# Editing a minibinder against a HEPN domain-containing protein

The target is a HEPN domain-containing protein from Bacteroidota.

Target sequence: MKTETEIINLSDAKLRVAEFLLQNNFFDDAYYLGGYSFELCLKAKICKTLDIADFFDFDNTKNRRLPASRNKSKDNLYKSFKVHDYEQLLILSGLYTVFSEKISTDLEFEADWSVVSKWDESLRYSKGVNEMDVKSFMQSIKNIITWLKQYL

Starting binder: SKRERRKRKLLRLYMKILKRYANAISNAINAYIDAIDDGDDDDDEDEEDVIKEAEKLKSIISKLMMMYIEVLQEVEKLQ

Here is the predicted structure of the unmutated complex.
Amino acid sequence: MKTETEIINLSDAKLRVAEFLLQNNFFDDAYYLGGYSFELCLKAKICKTLDIADFFDFDNTKNRRLPASRNKSKDNLYKSFKVHDYEQLLILSGLYTVFSEKISTDLEFEADWSVVSKWDESLRYSKGVNEMDVKSFMQSIKNIITWLKQYL
Amino acid sequence: SKRERRKRKLLRLYMKILKRYANAISNAINAYIDAIDDGDDDDDEDEEDVIKEAEKLKSIISKLMMMYIEVLQEVEKLQ
Repeated sequence: MKTETEIINLSDAKLRVAEFLLQNNFFDDAYYLGGYSFELCLKAKICKTLDIADFFDFDNTKNRRLPASRNKSKDNLYKSFKVHDYEQLLILSGLYTVFSEKISTDLEFEADWSVVSKWDESLRYSKGVNEMDVKSFMQSIKNIITWLKQYL
Repeated sequence: SKRERRKRKLLRLYMKILKRYANAISNAINAYIDAIDDGDDDDDEDEEDVIKEAEKLKSIISKLMMMYIEVLQEVEKLQ
């Protein structure tokens, strides 16, 4: 698991790979990596909000010398942040109220979110996603990531 | 009225957010308690690591409490 800076760099790399895959007609893979890049950005924001750069580095947070019971409680804490649902990540990042305001005041942002929010409904495992849908998704995810990066 | 229905919907949303933060705070407090409970029994070599981990958990609790308070203030504005 990585620090905040490494998570941001990984998100950027995944988005670049997703664009390459889209250009080469690997639509399912482009769709998955595009969605993953946004999840990573949200996790980086959680690190920033908690002011703990390595919050998601579970190997570093696990002390192998301590009894299993003390590691279990710590594992429970970090597992509660190890989610894949964008709405839960937005809440845990502290951005939900700002996000809700943006949705209510910016119709283009709301439209982008309506496209992106469907990613979490098991489409990450689907095959044969439509080319037009993936292109729309990639544009919308880039727009939302641009917005999110203002808070990193 | 429409205004009252919108107010109730927003209150439900804020209560869900408060619950999510409360659960995270509870988990962090449990981790803090566990981090300090057995230090006296196994005080060979890692006392500094135990203190450092406890301070990290206390910082997480403080940040989550501030986030909780911010949302609670939004609830008060709806009153």

All structures and binding outcomes here are computed predictions, not measurements.

## Trial 1

Binder L57, in helix 2, only grazes target L77. Would you expect L57V to loosen the binder's hold?

Prediction: Yes, the modelled hold loosens, so the starting design remains the incumbent. Valine makes no lasting target contact, perhaps because it is too short.

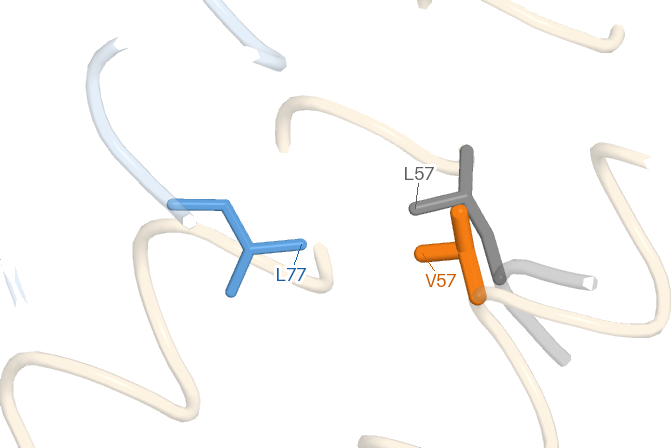
L57V near target L77, with the old side chain gray, the new one orange and the target blue. Here and below, any dashes link polar atoms that lie close in one sampled model; a bond that most other predictions lack is treated as absent in the text.

## Trial 2

Binder N27, in helix 1, rests against target L77. Is N27L a good or bad idea for binding?

Prediction: A very good idea: predicted affinity rises sharply, and this becomes the incumbent. Leucine contacts target N76 and L77, and binder K16 gains a salt bridge to target E87. A nonpolar side chain probably suits the target's leucine better than an amide does.

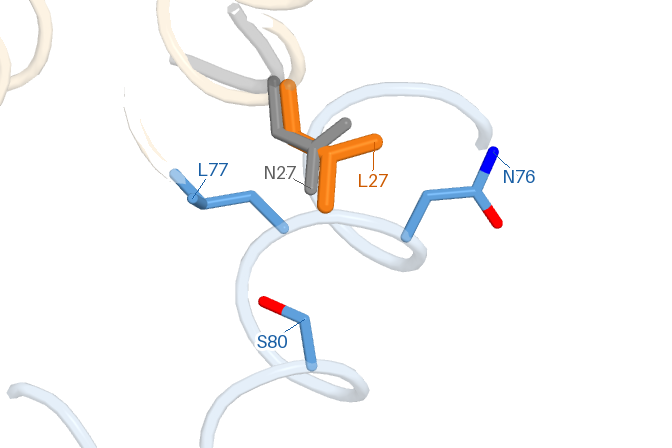
N27L beside target N76, L77 and S80.

## Trial 3

Binder K52, in helix 2, has no lasting target contact. If the incumbent acquires K52Y, which way does binding move?

Prediction: Probably nowhere; computed binding stays flat, and the edit is dropped. Binder A31 gains contact with target K74, but the tyrosine itself finds no partner.

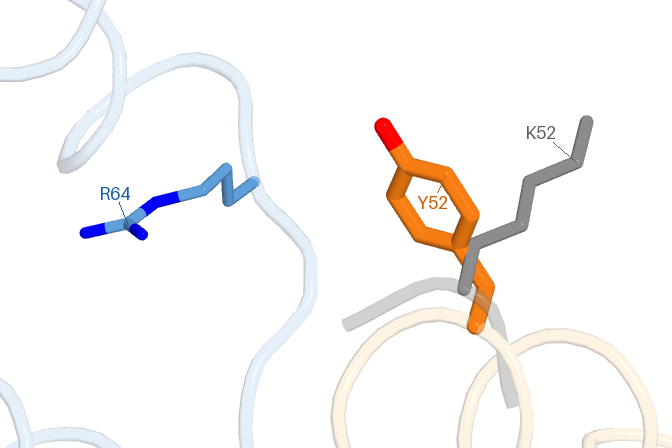
K52Y with target R64.

## Trial 4

Binder A31, in helix 1, sits against target S73. Is the A31E variant worse at binding than the incumbent?

Prediction: Yes, it is predicted to be far worse, so alanine stays. Glutamate forms a salt bridge with target R70, touches S73, K74 and L77, and hydrogen-bonds to the K74 backbone. However, binder K16 loses its salt bridge, and binder D34 and E53 lose packing against target S73 and K74, respectively. The larger, charged residue may crowd a close fit.

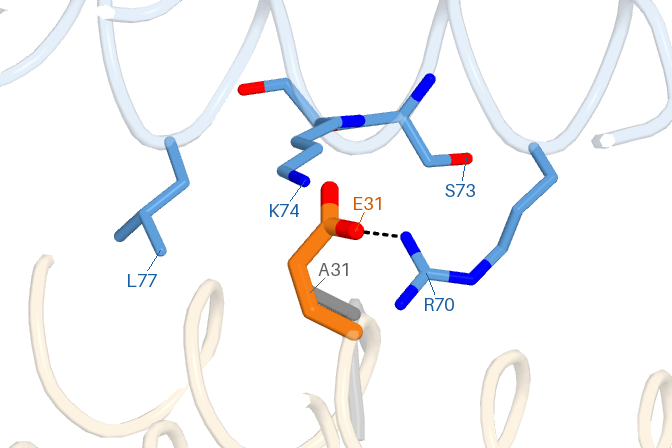
A31E among target R70, S73, K74 and L77.

## Trial 5

Binder A24, in helix 1, touches target F81. Would the A24V variant outcompete the incumbent?

Prediction: Yes, it is expected to, and it takes over. Valine still meets target F81, and binder Y14 gains contact with target T97. The extra methyl groups plausibly fill space beside the aromatic ring.

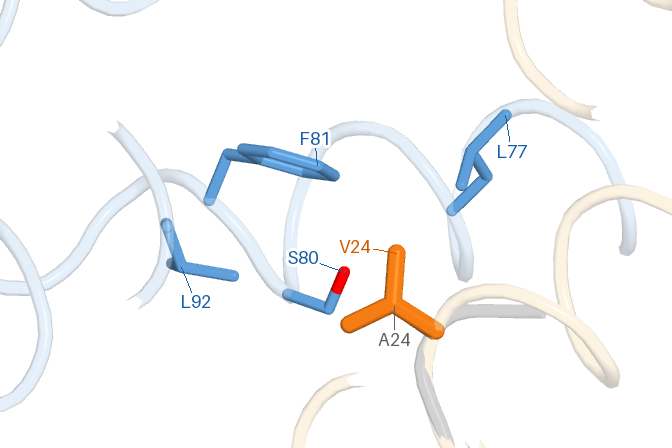
A24V near target L77, S80, F81 and L92.

## Trial 6

Binder K9, in helix 1, has no regular partner on the target. Would you expect K9R to loosen the hold?

Prediction: No, the modelled hold is unchanged, and the incumbent stands. Arginine keeps the positive charge and likewise forms no stable contact.

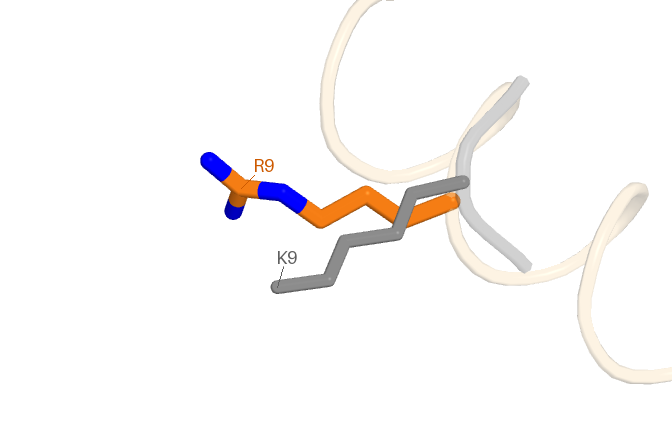
K9R, with no target residue close enough to draw.

## Trial 7

Binder Y21, in helix 1, lies against target I91 and hydrogen-bonds to its backbone. Y21L: good idea or bad?

Prediction: Bad; predicted binding drops, and tyrosine stays. Leucine still touches target I91 but cannot supply the side-chain hydrogen bond, a likely cost. Contact with target L92 also passes from binder R20 to V24.

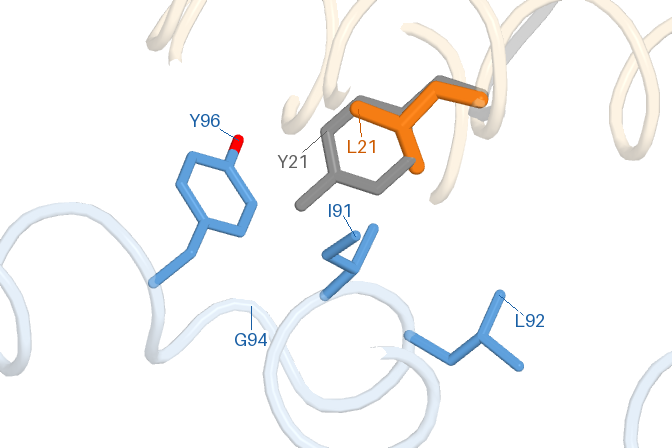
Y21L near target I91, L92, G94 and Y96.

## Trial 8

Binder M67, in helix 2, contacts target T49. Suppose the incumbent gains M67L: where does binding go?

Prediction: It stays level in the model, so methionine remains. Leucine touches target T49 and G94, and binder V24 reaches target L92. One sizeable nonpolar residue seems to stand in for another.

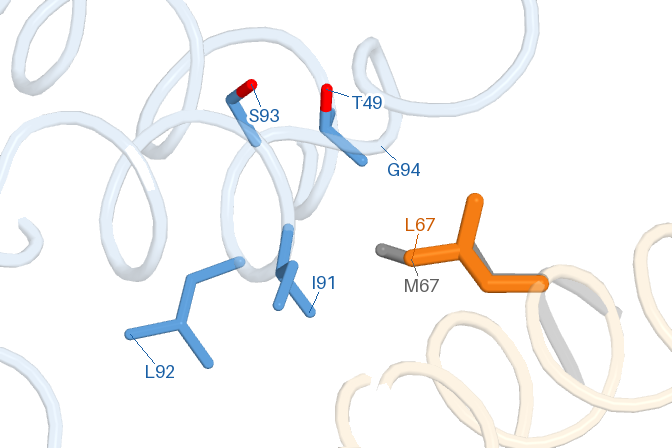
M67L near target T49 and G94.

## Trial 9

Binder E53, in helix 2, leans on target K74 and forms a salt bridge with it. Does the E53N variant bind worse than the incumbent?

Prediction: No, they are computed to be comparable, and the edit is set aside. Asparagine hydrogen-bonds to target K74 and touches L66. Binder D34, A35 and D37 gain backbone hydrogen bonds to target R70, while binder L27 loses target N76. These changes may cancel out.

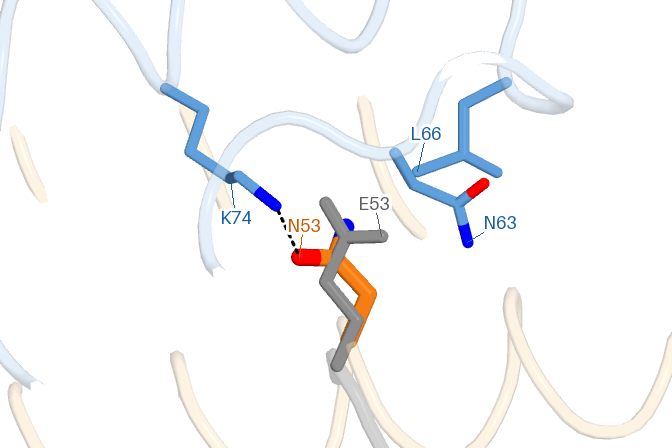
E53N with target N63, L66 and K74.

## Trial 10

Binder M67 still rests on target T49. Would the M67A variant beat the incumbent to the target?

Prediction: No, it is expected to lose, and it is discarded. Alanine makes no lasting contact. Since leucine is tolerated, this position apparently needs enough length to reach the target.

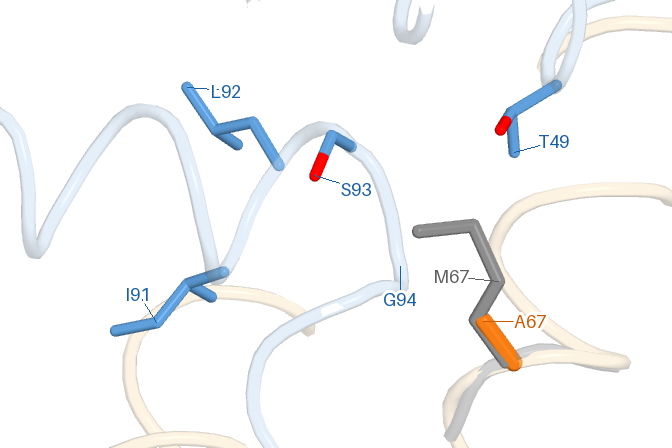
M67A near target T49 and G94.

## Trial 11

Binder V50, in helix 2, makes no consistent target contact. Would you expect V50E to weaken the grip?

Prediction: No, the predicted grip is about the same, and valine stays. Glutamate gains a salt bridge to target R70, which may only repay the cost of displacing water from both charges.

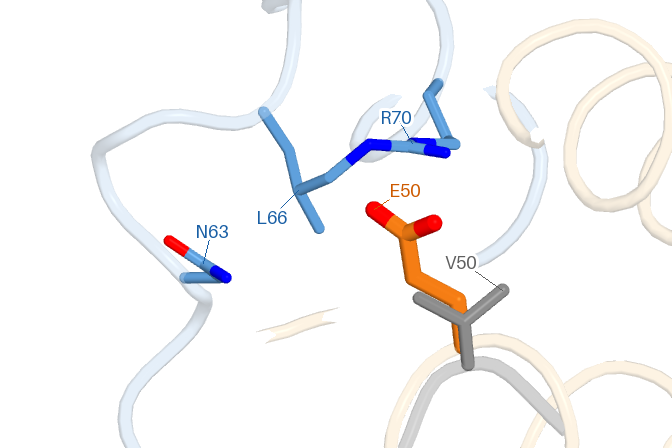
V50E with target N63, L66 and R70.

## Trial 12

Binder K56, in helix 2, lies against target I52. Is K56L a good or bad idea?

Prediction: Neither, really; computed binding holds steady, and lysine remains. Leucine also touches target I52, probably doing what the hydrocarbon stem of lysine already does.

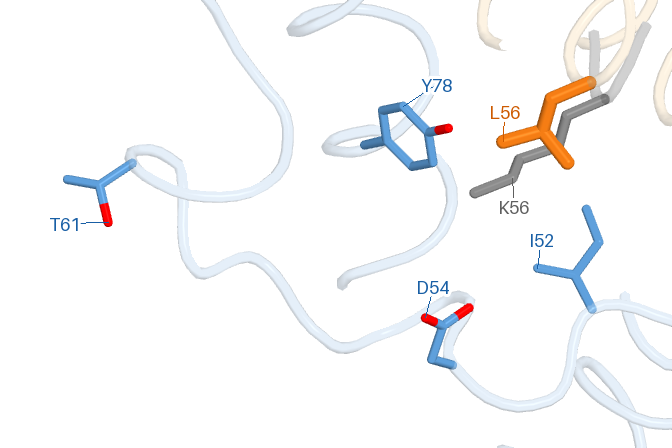
K56L near target I52, D54, T61 and Y78.

## Trial 13

K56E reverses the charge of that same binder lysine beside target I52. If the incumbent acquires it, which way does binding move?

Prediction: Modelled binding stays flat, and the edit is not kept. Glutamate maintains the contact with target I52, and the similar results suggest that charge matters little here.

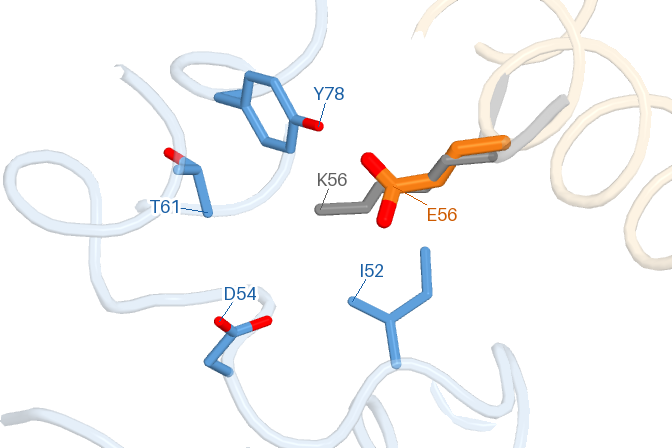
K56E near target I52, D54, T61 and Y78.

## Trial 14

In binder helix 1, K9 has no stable target partner, L13 touches target Y96, and I17 touches target I91 and Y96. Binder R20 lies against target I91 and L92 and hydrogen-bonds to Q88 and the S80 backbone. Is K9R+L13I+I17Q+R20L worse at binding than the incumbent?

Prediction: No, it is predicted to be better, and all four edits carry forward. Binder R9 and the unedited R6 form salt bridges with target E101. Binder I13 contacts target Y96 and S100, while binder Q17 keeps the old contacts and hydrogen-bonds to target T97. Binder L20 gives up the hydrogen bonds and sits against target Q88, I91 and L92.

Nonpolar packing flanked by new polar pairs may explain the gain. No single edit can be credited, and K9R alone is neutral in trial 6.

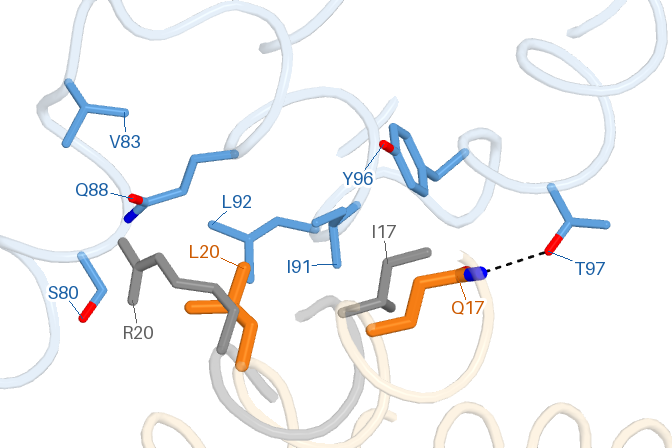
I17Q+R20L with target Q88, I91, L92, Y96 and T97.

## Trial 15

Binder Y21 still contacts target I91 and bonds to its backbone. Would the Y21K variant outcompete the incumbent?

Prediction: No, it is expected to lose, so tyrosine stays. Lysine touches target I91 without the hydrogen bond. Binder V24 gains target L92, and binder D34 loses packing against target S73. Both leucine and lysine fall short, suggesting that tyrosine's hydroxyl, its ring or both matter.

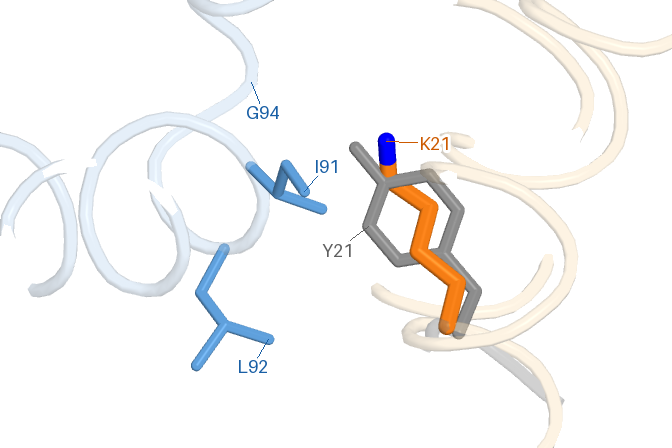
Y21K near target I91, L92 and G94.

## Trial 16

Binder L64, in helix 2, has no lasting target contact. Would you expect L64Y to loosen the hold?

Prediction: No, the computed hold is unchanged, and leucine remains. Tyrosine reaches target L50, F81 and L92 and hydrogen-bonds to the L92 backbone. Binder R6 loses its salt bridge and binder K16 loses packing against target E87 and I91, possibly offsetting those gains.

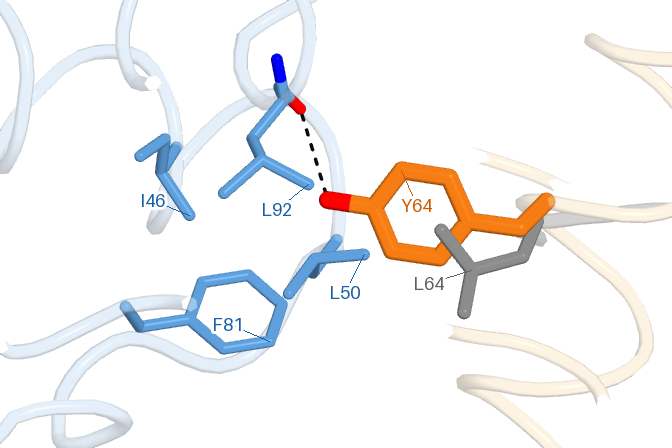
L64Y among target I46, L50, F81 and L92.

## Trial 17

Binder D34, in helix 1, touches target R70 and S73 and hydrogen-bonds to the latter. In helix 2, binder D49 has no regular target partner, while K63 and M67 touch target L50 and T49, respectively. D34E+D49E+K63L+M67L: good idea or bad?

Prediction: Neither; predicted binding holds steady, and the incumbent stands. Binder E34 touches target N71 and hydrogen-bonds to S73 and the K72 backbone, and binder E49 brushes target N63. Binder L63 and L64 meet target L50, binder L67 meets target T49 and G94, and binder R6 loses its salt bridge. The contacts do not reveal whether the effects are all small or cancel.

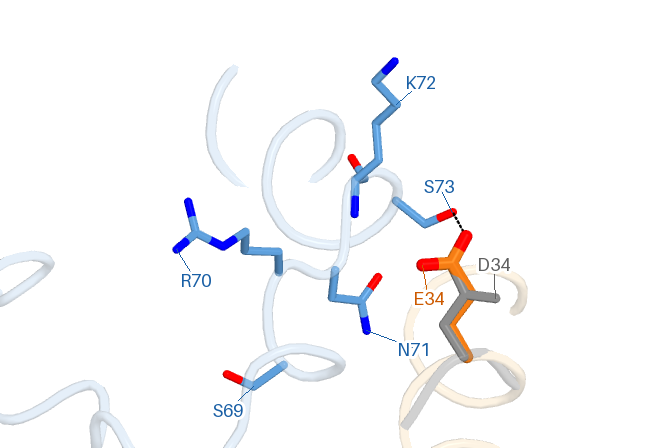
D34E beside target R70, N71, K72 and S73.

## Which design comes out ahead?

The best design carries K9R+L13I+I17Q+R20L+A24V+N27L and is predicted to bind far better than the start, with a confidently modelled interface.

Final binder: SKRERRKRRLLRIYMKQLKLYANVISLAINAYIDAIDDGDDDDDEDEEDVIKEAEKLKSIISKLMMMYIEVLQEVEKLQ

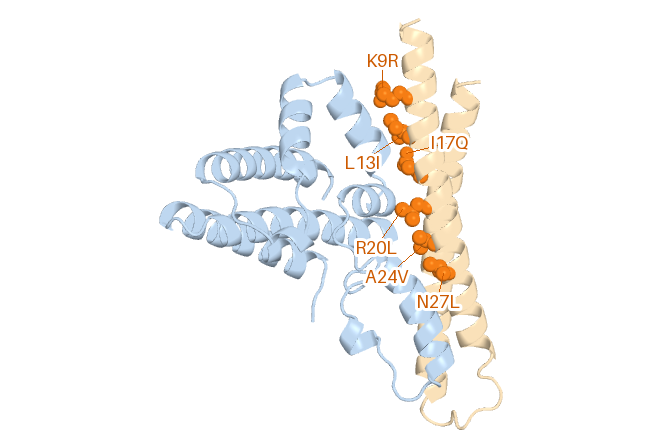
The final complex, with the target pale blue, the binder pale orange and the changed side chains as orange spheres.

## What does this target want from a binder?

The predictions favor a nonpolar stretch on binder helix 1: leucine at 27 against target N76 and L77, and valine at 24 against target F81. They also favor tyrosine at 21, bonded to the target I91 backbone, and a small residue at 31 beside target S73. Binder R9, I13, Q17 and L20 are supported as a group, pairing with target E101 and T97 and covering I91, L92 and Y96.

On binder helix 2, the predictions prefer leucine to valine at 57, and methionine or leucine at 67 against target T49. Binder positions 50, 52, 53, 56 and 64 tolerate the replacements tried, and added contacts there bring no predicted gain. The changes to avoid in the binder are glutamate at 31, loss of the tyrosine at 21, and trimming 57 to valine or 67 to alanine.